# Editing a minibinder against a beta/gamma crystallin domain

The target is a beta/gamma crystallin 'Greek key' domain-containing protein from Sphingomonadales.

Target sequence: MSGDGQGKDSPEHGTQPSSLEQAAIDAGVIPDVRNMNLSGAFERRSDLGEDRFCAVGNDEHGYQVGLLAVFGPDSKCEAMGSAERVGENVRITLDGKEKCTIVASFDGVELQFPGDLPQSCKSYCTARASLDGVSFYLVGEGDAVARSTRGREIENLCPGG

Starting binder: QLEMLREFDARVPDPYDAETLKQLLLEALRGARSRRERRRIYRDARRLVRRAARYNELQRRAQ

Modelled complex:
Amino acid sequence: MSGDGQGKDSPEHGTQPSSLEQAAIDAGVIPDVRNMNLSGAFERRSDLGEDRFCAVGNDEHGYQVGLLAVFGPDSKCEAMGSAERVGENVRITLDGKEKCTIVASFDGVELQFPGDLPQSCKSYCTARASLDGVSFYLVGEGDAVARSTRGREIENLCPGG
Amino acid sequence: QLEMLREFDARVPDPYDAETLKQLLLEALRGARSRRERRRIYRDARRLVRRAARYNELQRRAQ
């Protein structure tokens, strides 16, 4: 019967780290994501430009978020929205005519979008740009740095909390 | 096992962090009691390598 591993001996709820993950947290090699606030500024640099994501708020009341992903001079995705934390996941809903809901993962330093986003999410992008599989890396914590994040057509990606 | 240890060195810039993760992986595998548990440990280790690499980068930027 070994290795049957039904890993649901109790109503496990959201995220609980594995013993290996907990040991890595205890050793200081990775941060404890459960104790980290999403609020902050995120980026990803490429030859094509700088992608940006920002979040203002907290886990209890939710987040106001904004993003800019750059794929070329006339090719980008840009939007504002809201988000809530669900365990290791972040549910993002973009503001606009088309509802775009993204369930991203957040491991304390990287915010990763899935590769198979709803078709409605393309409405926030120009040309052939897509939010599929886009990721952002935390570069500054807190609402203040998040509020300084600027987009291209949207002057302030995270104006409020 | 050996491929995973090589990945730690390749992906995690801080040699102390890389060595720590390798030691944690080996200890976890020593305690594993089934093939399913070993597969889970390897999956968790891949996630940890990615996270540690990003955390090293965040710390460098904070300099």

All structures and changes in binding described here are computed predictions, not measurements.

## Helix 2, helix 3 and the loop between them

Trial 1. With the starting binder as the reference, what do Leu24Phe and Asp44Leu do?

Result: The pair ranks far worse. In the reference, the binder's Leu24 (helix 2) rests on target Ala23 and Ala24, while its Asp44 (helix 3) grazes target Ser18 and Leu20. The variant has no reliable pose. A ring may crowd the alanines, but neither edit can be singled out.

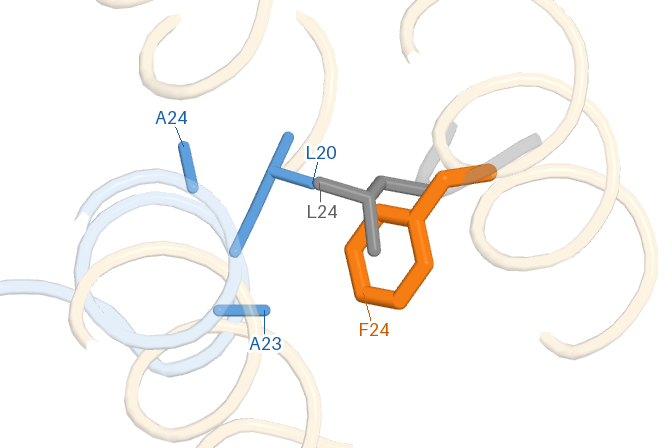
Leu24Phe on the reference pose near target Leu20, Ala23 and Ala24, with the old side chain gray, the new one orange and target residues blue. Here and below, any dashes link polar atoms that lie close in one sampled model; the text goes by what most predictions agree on, which may be fewer bonds.

Trial 2. How does Arg33Gln, in a binder loop, compare?

Result: It is predicted to be harmless, with no real gain. Neither side chain makes a lasting target contact, so this charge seems dispensable. The reference stays.

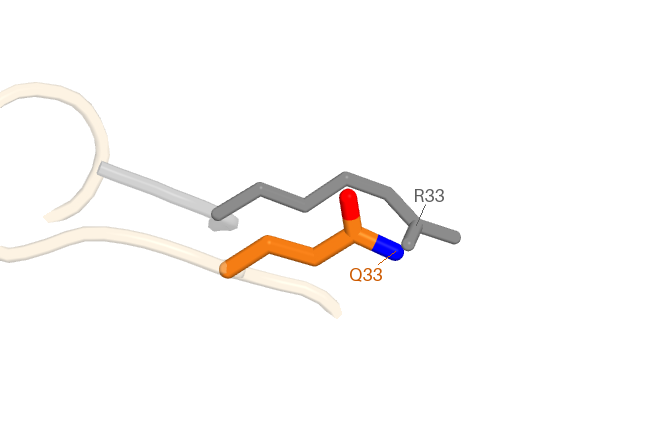
Arg33Gln, with no target residue near enough to draw.

Trial 3. What follows from Tyr55Leu in helix 3?

Result: The calculation disfavors it. Tyrosine lies against target Pro31, whereas the leucine variant cannot be placed with confidence. Aromatic faces pack well on proline rings, which leucine may be unable to match.

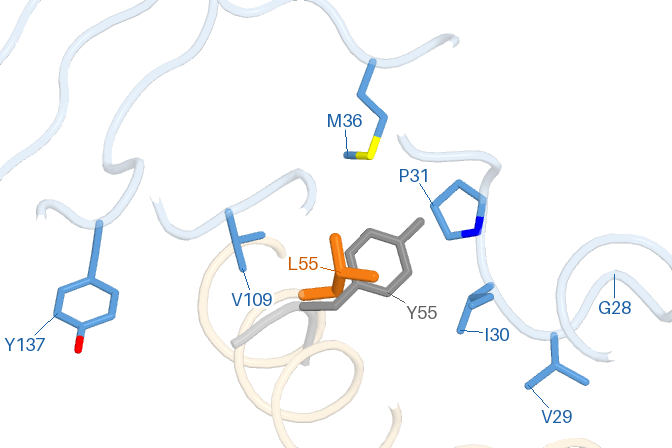
Tyr55Leu with target Val29, Ile30, Pro31, Val109 and Tyr137.

Trial 4. What about Arg36Tyr, also in helix 3?

Result: It is expected to hurt greatly. The arginine has no stable target partner, and the variant's pose is uncertain, so the contacts offer no explanation.

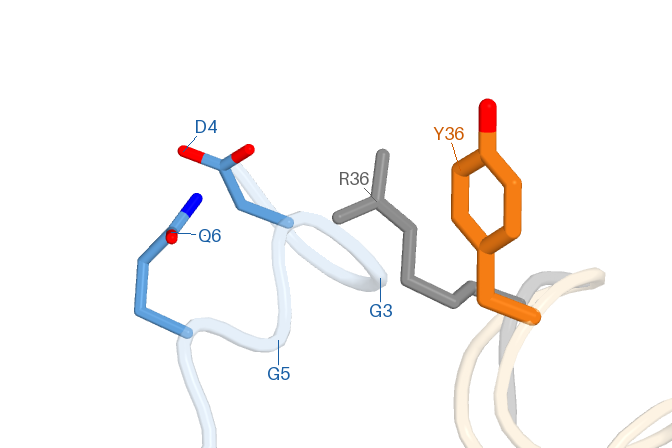
Arg36Tyr on the reference pose, near target Gly3, Asp4, Gly5 and Gln6.

Trial 5. How do Leu21His and Leu48Ser fare together?

Result: They are expected to reduce affinity sharply. The binder's Leu21 (helix 2) covers target Val29, and its Leu48 (helix 3) sits against target Leu20, Glu21 and Ala24. With both made polar, no dependable pose emerges. Lost hydrophobic packing is a likely cause, though each edit's share is unknown.

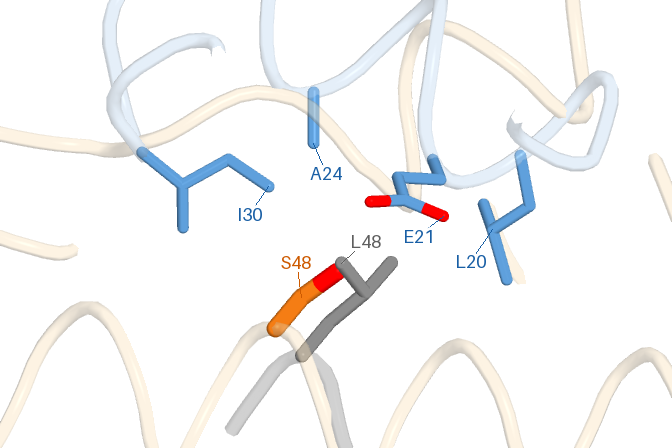
Leu48Ser on the reference pose, with target Leu20, Glu21, Ala24 and Ile30.

## Facing the target's strand and helix

Trial 6. What does Leu58Ser do, late in helix 3?

Result: The ranking is essentially unchanged, and the reference stays. Leucine touches Leu138 and Val139 on a target strand, while serine touches target Val109 instead. The binder's Arg47 gains a salt bridge to target Glu21, and its Arg51 loses a hydrogen bond to the backbone of target Asp107. Either these shifts offset one another or leucine contributes little.

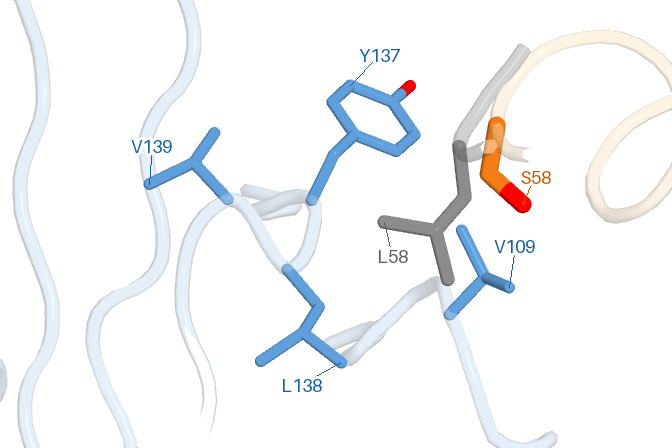
Leu58Ser with target Val109, Tyr137, Leu138 and Val139.

Trial 7. What is the effect of Leu24Tyr with Arg47Tyr?

Result: This combination is strongly disfavored. It replaces the leucine on target Ala23 and Ala24 and an arginine that brushes target Glu21, and leaves no trustworthy pose. As in trial 1, a ring at binder position 24 may be too bulky, but a second edit again clouds the inference.

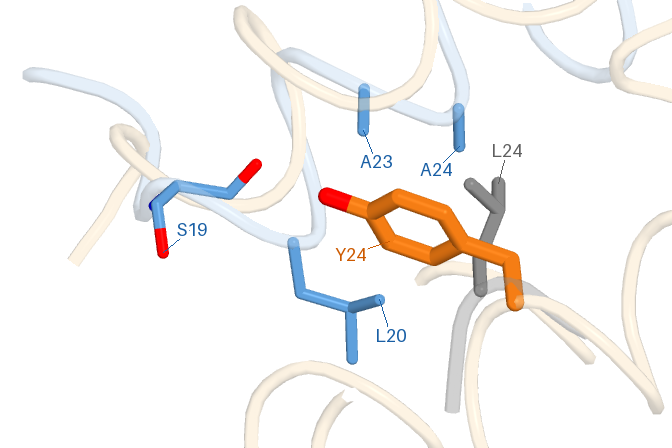
Leu24Tyr on the reference pose, with target Ser19, Leu20, Ala23 and Ala24.

Trial 8. How does Leu58Phe compare?

Result: It ranks far better and becomes the reference. Phenylalanine keeps leucine's contacts with target Leu138 and Val139 and also reaches Val109 and Glu141. The binder's Arg54 gains a salt bridge to target Asp107. The broad ring probably covers a largely hydrophobic patch that leucine and serine use poorly.

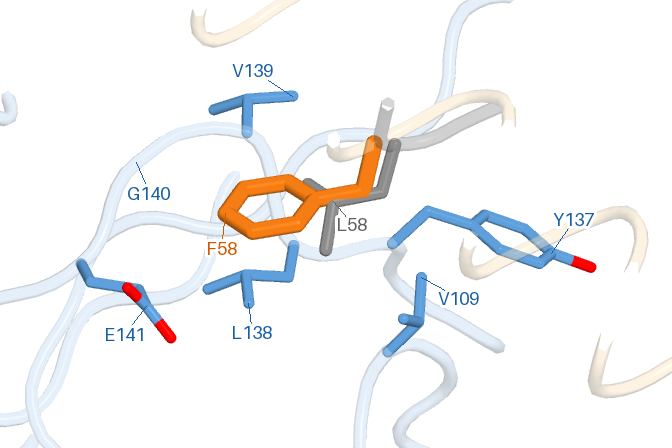
Leu58Phe with target Val109, Tyr137, Leu138, Val139 and Glu141.

## The N-terminal region and the helix 3 arginines

Trial 9. What do Gln1Met and Val12Ile do in the binder's loop regions?

Result: The pair is expected to enhance affinity, and joins Phe58 in the new reference. Neither position holds a steady target contact before or after. Elsewhere, the binder's Asp44 settles against target Ser18 and its Arg47 against target Glu21. Any effect appears indirect, and neither edit can be credited alone.

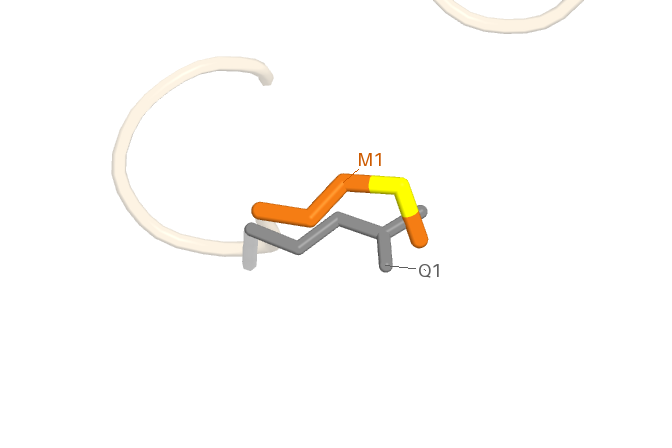
Gln1Met, with no target residue within drawing range.

Trial 10. How do Ala45Gly and Arg54Ile fare in helix 3?

Result: Together they rank worse. Binder position 45 only skims target Leu20 either way. Isoleucine preserves Arg54's packing on target Val109, Glu110 and Tyr137, but not its salt bridges to Asp107 and Glu110. The binder's Arg50 picks up Glu110, while its Arg47 loses target Glu21. The missing charge may matter, as may glycine's tendency to loosen a helix.

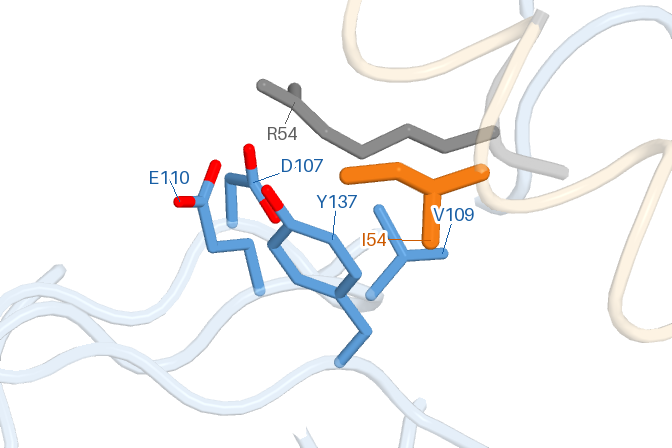
Arg54Ile with target Asp107, Val109, Glu110 and Tyr137.

Trial 11. What happens with Arg51Leu?

Result: It is predicted to be very harmful. Arginine forms a salt bridge with target Glu21, donates a hydrogen bond to the backbone of Pro31 and leans on Asp107. Leucine instead packs against target Ile30, Pro31 and Val109, and the binder's Leu21 loses target Val29. Hydrophobic contact apparently cannot replace the polar links at this acidic site.

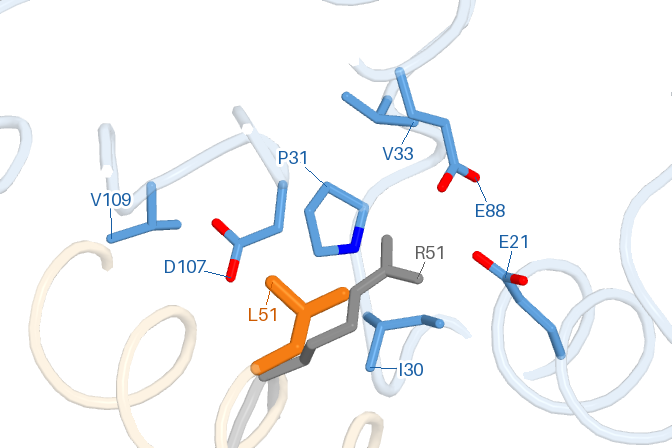
Arg51Leu with target Glu21, Ile30, Pro31, Asp107 and Val109.

## Positions across the three helices

Trial 12. What comes of Asp17Ser with Val49Gln?

Result: The calculation disfavors the pair. In helix 2, aspartate packs on target Val29, which serine scarcely reaches. Binder position 49 has no steady target contact in either form, though the neighboring Leu48 loses target Ala24. The two edits' effects cannot be separated.

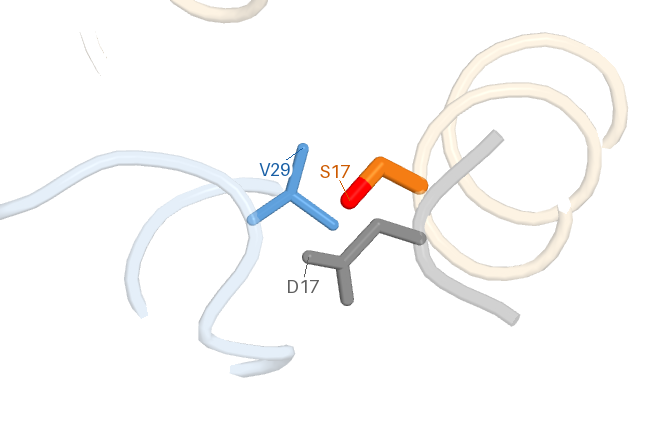
Asp17Ser beside target Val29.

Trial 13. And Asp9Ser, in helix 1?

Result: It is expected to hurt. Neither residue engages the target steadily, yet the binder's Asp44, Arg47 and Leu48 lose packing on target Ser18, Glu21 and Ala24, respectively. Aspartate may support the binder's own fold, but the contacts do not establish this.

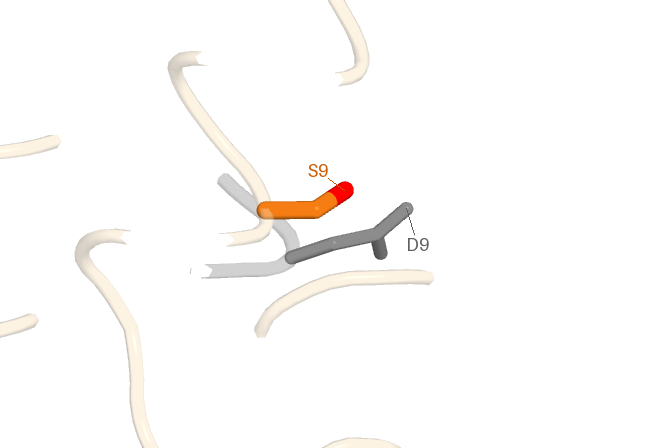
Asp9Ser, with no target residue close enough to show.

Trial 14. What does Asp17Thr do?

Result: This edit ranks worse. Threonine still touches target Val29, and the binder's Tyr16 joins it, while its Arg47 loses packing on target Glu21. Taken with trial 12, this suggests that aspartate offers something beyond contact, perhaps a charge that stabilizes helix 2.

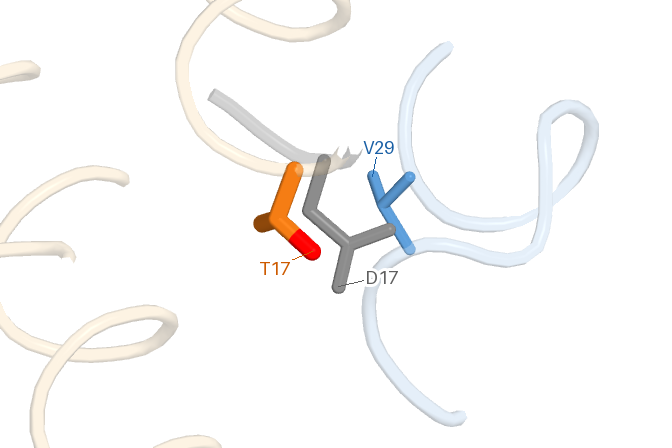
Asp17Thr beside target Val29.

Trial 15. How does Arg54Asp compare?

Result: It is expected to reduce affinity. Arginine's salt bridges give way to a negative charge close to target Asp107 and Glu110, and only the packing on Val109 remains. Together with trial 10, this points to a preference for positive charge here.

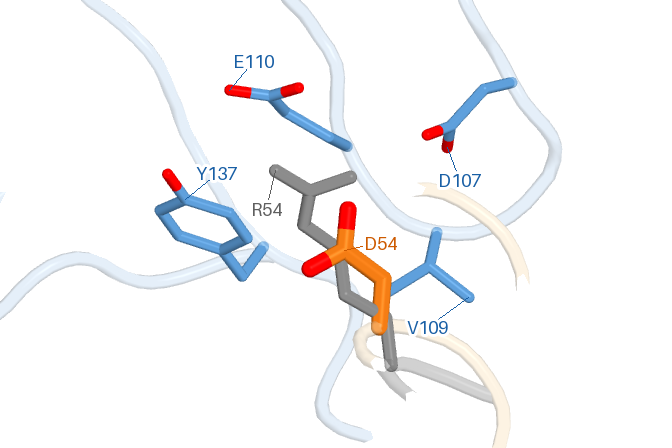
Arg54Asp with target Asp107, Val109, Glu110 and Tyr137.

Trial 16. What is the effect of Leu24Ala?

Result: It is predicted to be harmful. Leucine packs on target Ala23 and Ala24, whereas alanine only grazes Leu20 and Ala23. The binder's Leu21 and Leu25 gain contacts on that target helix, but its Thr20 loses target Val29. Alanine seems too small to fill the space.

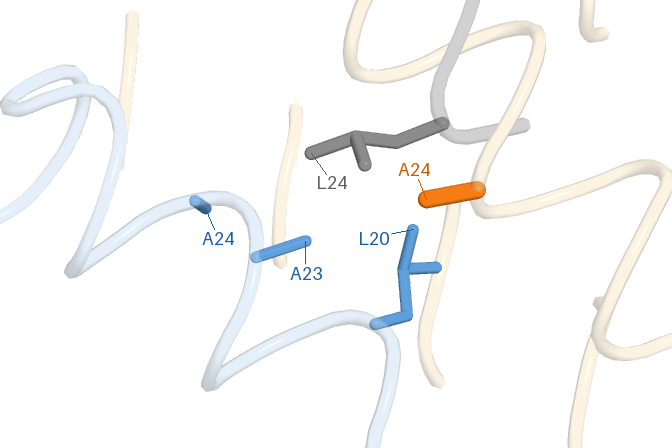
Leu24Ala with target Leu20, Ala23 and Ala24.

## What the target wants from a binder

The best design comes from trial 9 and carries Gln1Met, Val12Ile and Leu58Phe. It ranks far better than the start, and its interface is modelled with confidence.

Final binder: MLEMLREFDARIPDPYDAETLKQLLLEALRGARSRRERRRIYRDARRLVRRAARYNEFQRRAQ

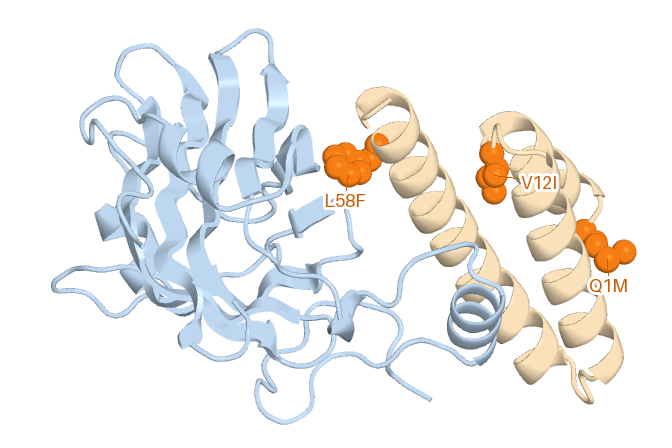
The final complex, with the target pale blue, the binder pale orange and side chains that differ from the start as orange spheres.

The predictions favor a binder whose helices 2 and 3 cover the target's hydrophobic surfaces and pair arginines with its acidic residues. The clearest gain is the binder's Phe58, spanning target Val109, Leu138, Val139 and Glu141. Its Tyr55 supplies another ring against target Pro31. A medium aliphatic side chain, Leu24, suits the target's helical Ala23 and Ala24. The binder's Leu21 and Leu48 appear to extend this packing, though they were only changed together.

Positive charge is favored at binder position 51, facing target Glu21, and at 54, facing target Asp107 and Glu110. The binder's Arg47 adds salt bridges to target Glu21 and Glu88.

The calculations argue against leucine at binder positions 51 or 55, acid at 54, alanine at 24 and, less certainly, a ring at 24. They also favor keeping the binder's Asp17, as well as Asp9 and Arg36, which shows that a residue without a steady target contact is not necessarily free to change.